# Side-chain changes in a nanobody designed against a PilZ domain-containing protein

The target was a PilZ domain-containing protein from Nitrospirota.

Target sequence: MKNQRKHERVHVQFRSHFSMKGKMLAGDGDLTDLSPGGCRILSPVQVLVGAEVELCIFPGDSANPILIDGATVRWCRPNEFGLSFTKIRVPVQRQLTDVWRKLAKPA

Starting nanobody, numbered sequentially rather than by an antibody scheme: QLQLVESGGGLVQAGGSLRLSCTASGSARLEGWFRQGPGKEREFVAVIIISTGSTYYVDSVKGRFTISRDNAKNTLYLQMNSLKSEDTAVYYCAALGRSSLSDEYWGKGTRVTVSS

Every structure and binding outcome described here was predicted by computation, and none was measured.

## 1. R29H and S102N

The first candidate changed two polar binder residues. R29 had formed a salt bridge with target E54, while S102 had hydrogen-bonded to target D69 and rested against target R89. The candidate scored far below the starting design, and the model could not place it reliably. Losing the charge pair may have mattered, since histidine is mostly neutral, but the two effects could not be separated.

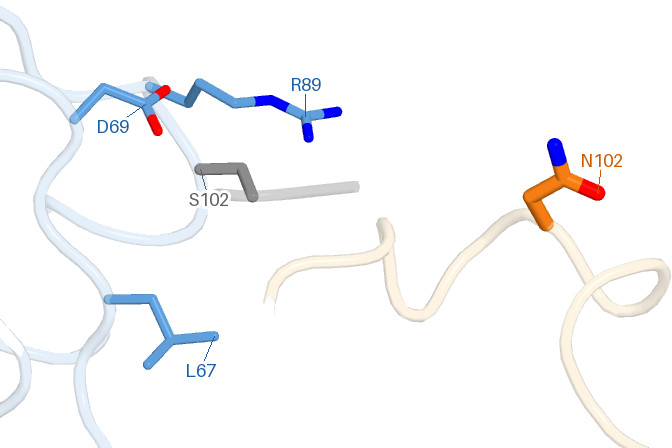
S102N is overlaid on the starting pose near target L67, D69 and R89, with the old side chain gray, the new one orange and target residues blue. Throughout, dashed lines are the polar contacts of just the one model drawn; some don't hold up in repeat predictions, and the text doesn't count them.

## 2. R29W and L96Y

Aromatic residues replaced binder R29, the partner of target E54, and binder L96, which lay against target L67. This pair underperformed the parent sequence in silico. W29 covered target E54, L55 and C56, and Y96 still met L67, but binder D59 lost its contacts with target G60 and binder F44 its packing against target N64. The added aromatic surface apparently did not make up for the salt bridge and these loop contacts.

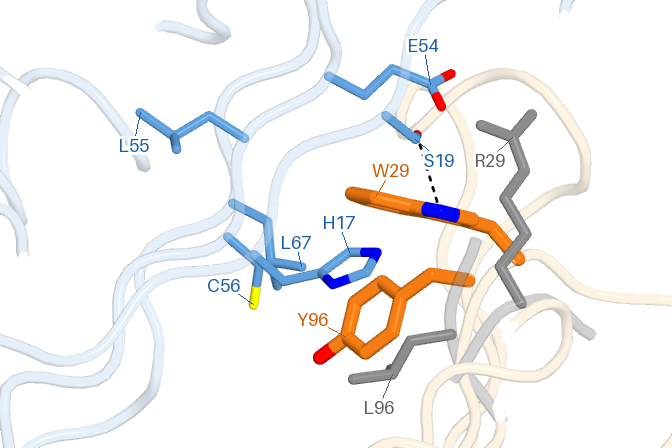
R29W and L96Y are shown with target H17, S19, E54, L55, C56 and L67.

## 3. S54N

Binder S54 hydrogen-bonded to D28, on a target strand. With asparagine in its place, the nanobody was less likely to bind, by the model, than the parent sequence. N54 also bonded to D28, so the contacts did not explain the decline, although the shorter serine may have fitted with less strain.

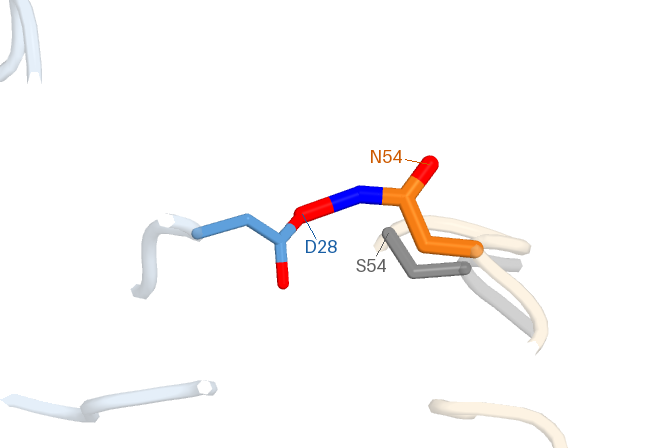
S54N is shown beside target D28.

## 4. L96S

A small polar serine replaced binder L96, which had packed against target L67. The candidate underperformed the parent sequence by a wide margin in silico and had no dependable docked position. The leucine's nonpolar bulk therefore seemed important, whether for covering L67 or for supporting the binder loop that follows it.

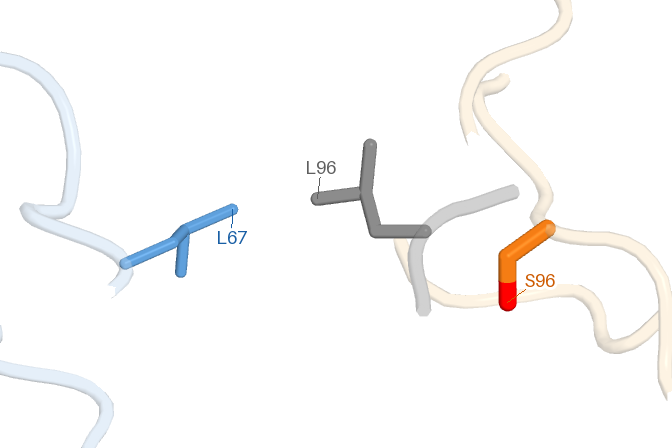
L96S is overlaid on the parent pose beside target L67.

## 5. R29N and T52W

This candidate changed binder R29, which paired with target E54, and binder T52, which only grazed target H17. It scored far below the parent sequence, leaving the arrangement of the complex uncertain. Asparagine cannot supply the positive charge for a salt bridge, and tryptophan may have been too large at position 52; either could have been responsible.

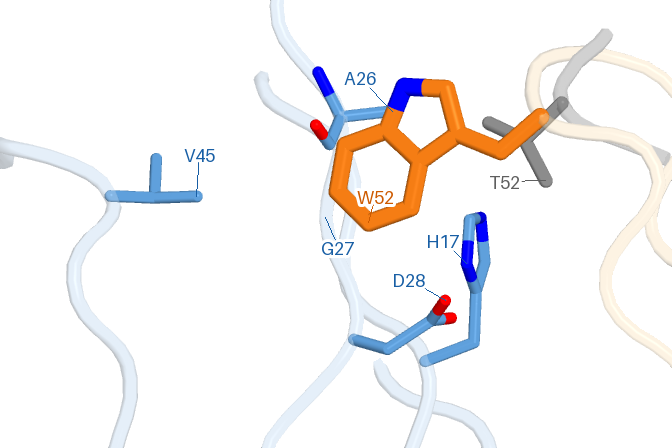
T52W is overlaid on the parent pose near target H17, A26, G27, D28 and V45.

## 6. R29Y and S54R

Both binder residues changed here had faced acidic groups, R29 pairing with target E54 and S54 bonding to target D28. By the model, the candidate was much less likely to bind than the parent sequence. No trustworthy contacts emerged. Arginine could in principle pair with D28, but any such benefit was probably outweighed by its bulk, by the charge lost at position 29, or by both.

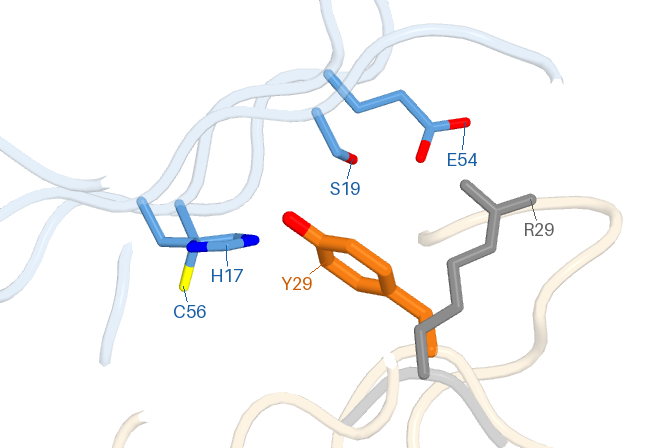
R29Y is shown with target H17, S19, E54 and C56.

## 7. T52I and L101F

Binder T52 had made only glancing contact with target H17. Binder L101 had lain across target E54, L55, C56 and L67, with a backbone hydrogen bond to D69. The candidate outperformed the parent sequence in silico, and both changes were carried forward.

I52 now packed against H17. F101 gave up L55 but extended over target I68 and D69 and kept the backbone bond, although binder S102 lost its own backbone bond to D69. Larger nonpolar side chains plausibly covered the target strands better, though neither change was tested alone.

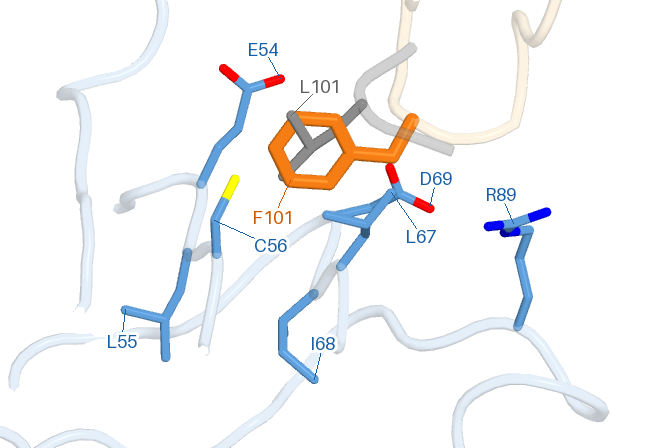
L101F is shown among target E54, L55, C56, L67, I68, D69 and R89.

## 8. Y56L and F101Y

Binder Y56 lay against target R15, S16, H17 and F58, hydrogen-bonding to D28 and the S16 backbone. Binder F101 covered target E54, C56 and L67 through D69. Changing both gave a candidate that scored far below the new parent sequence and could not be positioned with confidence. Leucine lacks the tyrosine's ring and hydroxyl, while a hydroxyl added at position 101 may have been poorly accommodated on a partly nonpolar patch.

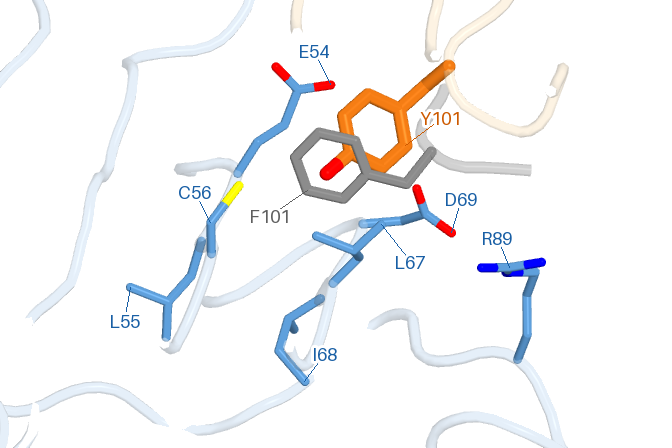
F101Y is overlaid on the parent pose among target E54, L55, C56, L67, I68, D69 and R89.

## 9. Y56M and S102E

Methionine replaced binder Y56, with its contacts to target R15 through H17, D28 and F58, and glutamate replaced binder S102, which rested on target R89. In silico, the candidate greatly underperformed the parent sequence. Its placement was too uncertain to show whether E102 paired with R89. Loss of the tyrosine's hydrogen bonds was one likely cost, and repulsion from nearby target D69 was possibly another.

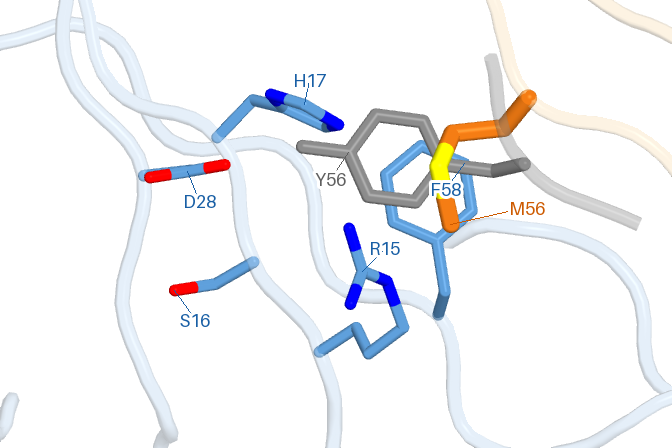
Y56M is shown with target R15, S16, H17, D28 and F58.

## 10. R29K and L30M

Two adjacent binder residues changed together: R29, salt-bridged to target E54, and L30, in contact with target C56. The result was more likely to bind, by the model, and became the parent sequence. K29 kept the salt bridge and M30 still met C56, so the contacts alone did not account for the gain. Lysine preserved the positive charge, unlike the earlier replacements at position 29, and flexible methionine may have settled more comfortably against the strand.

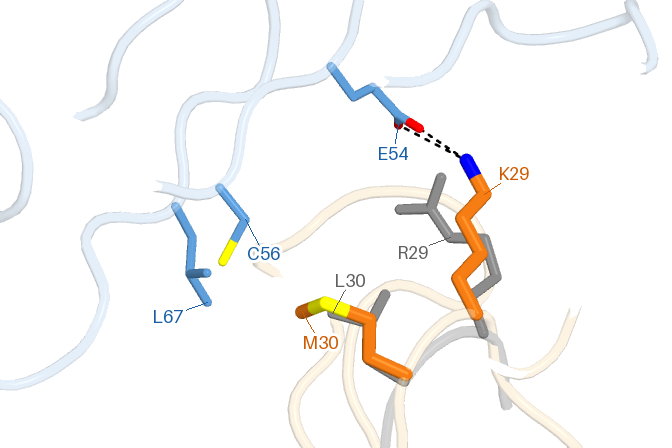
R29K and L30M are shown with target E54, C56 and L67.

## 11. S99N

Binder S99 sat at the margin of the interface, just brushing target E54. The asparagine candidate scored about level with the parent sequence and was not adopted. N99 made the same faint contact, suggesting that one neutral polar residue served about as well as the other there.

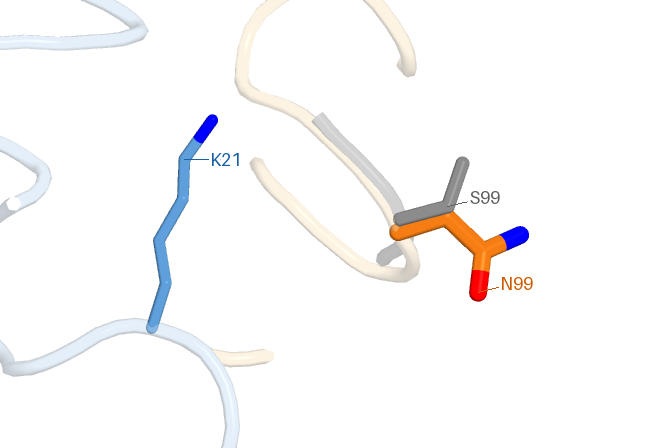
S99N is shown with target K21.

## 12. Y56L and S99D

Leucine again replaced binder Y56, the hydrogen-bonding partner of target S16 and D28, while aspartate replaced binder S99 at the fringe of target E54. The candidate scored far below the parent sequence.

L56 still reached target R15 and F58 but lost both hydrogen bonds and the packing against S16 and H17. Binder M30 gained contact with target H17, and binder F101 lost its backbone bond to target D69. The reduced network at position 56 was the likeliest cause, though a negative charge near E54 could have contributed.

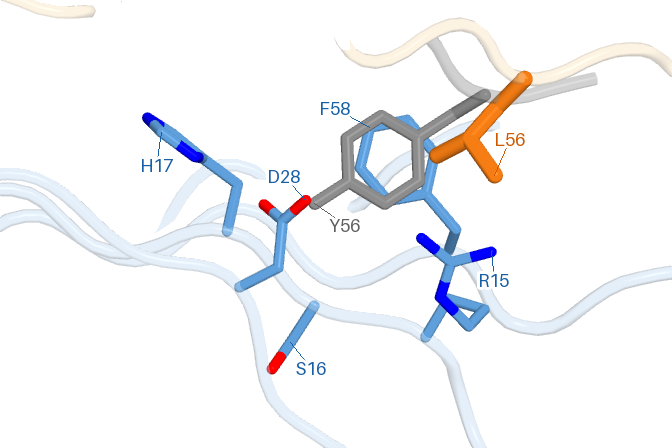
Y56L is shown with target R15, S16, H17, D28 and F58.

## 13. M30F

Binder M30, which leaned on target C56, became phenylalanine. By the model, this made the nanobody less likely to bind than the parent sequence. F30 kept C56 and added target H17, and binder D59 gained contact with target D61. These additions did not explain the decline; the rigid ring perhaps fitted less easily than a flexible chain.

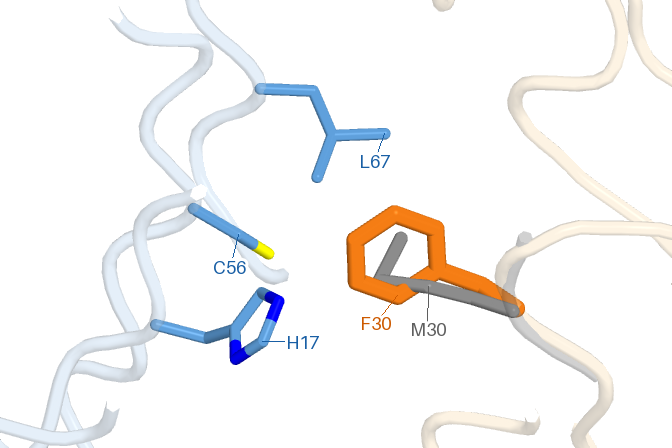
M30F is shown with target H17, C56 and L67.

## 14. S51V and Y56I

Branched nonpolar residues replaced binder S51, which skimmed target A26, and binder Y56, which engaged target R15 through H17, D28 and F58. The candidate underperformed the parent sequence heavily in silico.

V51 had no consistent partner, and I56 retained only R15 and F58. Binder V58 and F101 picked up target D61 and H17, respectively, while binder D59 stopped packing against target G60. The resemblance to Y56L again implicated the missing tyrosine, although it was never changed alone.

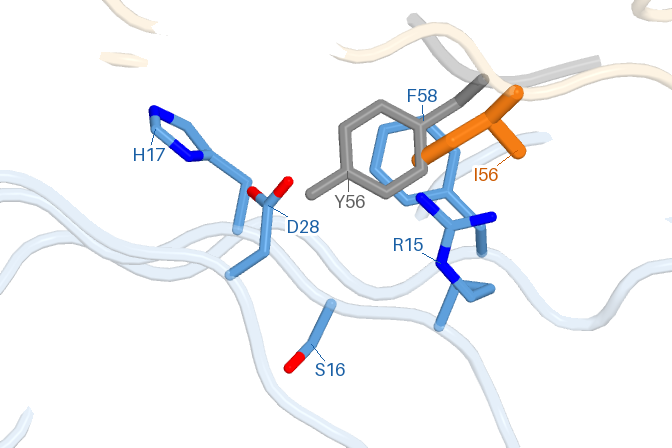
Y56I is shown with target R15, S16, H17, D28 and F58.

## 15. I52T and S99K

In the parent sequence, binder I52 lightly touched target H17, A26, G27 and D28, and binder S99 grazed target E54. Restoring threonine at position 52 while introducing lysine at 99 gave a candidate that scored below it. T52 kept only a faint contact with A26, and K99 found no stable partner despite its charge being opposite to that of E54. This was consistent with a useful role for isoleucine, but the lysine could also have carried a cost.

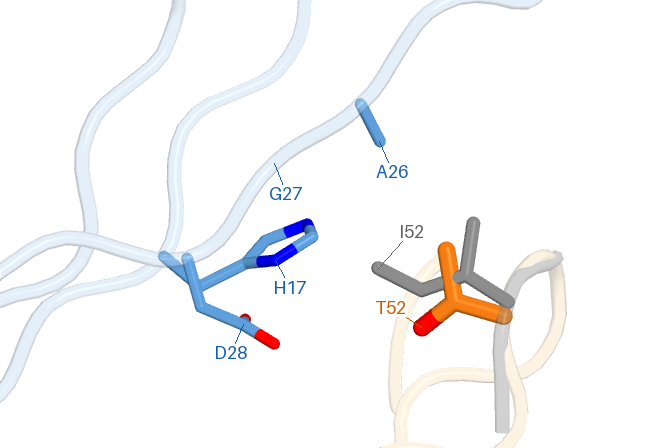
I52T is shown with target H17, A26, G27 and D28.

## 16. S100G

Glycine replaced binder S100, which had marginal contacts with target E54 and D69. The candidate outperformed the parent sequence in silico, and the change was kept. G100 only brushed E54, while binder F101 lost its backbone bond to D69 and binder S102 its contact with target R89. These losses offered no explanation for the gain, but glycine permits backbone angles that are unfavorable for serine and may have relaxed the loop carrying F101.

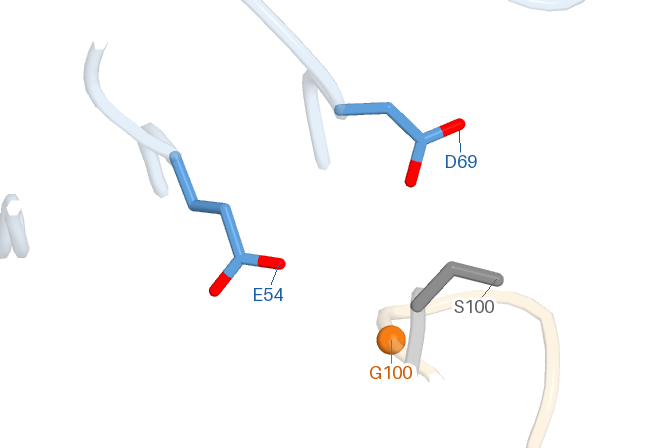
S100G is shown with target E54 and D69.

## The final design and what the predictions favored

The best design combined R29K, L30M, T52I, S100G and L101F. It scored far above the starting nanobody, and its interface was predicted with confidence.

Final sequence: QLQLVESGGGLVQAGGSLRLSCTASGSAKMEGWFRQGPGKEREFVAVIIISIGSTYYVDSVKGRFTISRDNAKNTLYLQMNSLKSEDTAVYYCAALGRSGFSDEYWGKGTRVTVSS

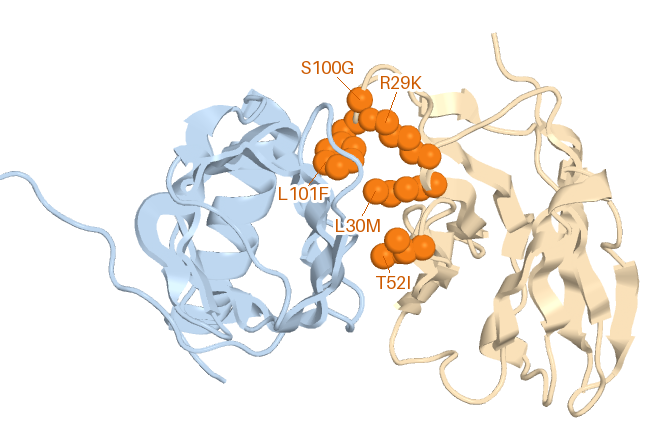
The final complex is shown with the target in pale blue, the binder in pale orange and side chains that differ from the start as orange spheres.

The predictions favored two aromatic binder residues on the target's strands. Tyrosine at 56 covered target R15 through H17 and F58 while hydrogen-bonding to S16 and D28, and phenylalanine at 101 spanned target E54 through C56 and L67 through D69. Around them, the favored binder had a positive charge at 29 for target E54, a flexible nonpolar chain at 30 for target C56, isoleucine at 52 for target H17 and G27, and a small hydrogen-bonding serine at 54 for target D28. Glycine was preferred to serine at 100.

Binder residues that were never varied completed the interface. F44 and V47 met target F58, and I49 met target H17. In the target's loops, N64 made backbone hydrogen bonds with binder R42 and F44, P65 lay against binder F44, and G60 paired backbone to backbone with binder D59.

The predictions argued against serine in place of binder L96, asparagine at 54 and phenylalanine at 30, each tested alone. They also disfavored every candidate lacking Y56 or the positive charge at 29, although that evidence came entirely from paired changes.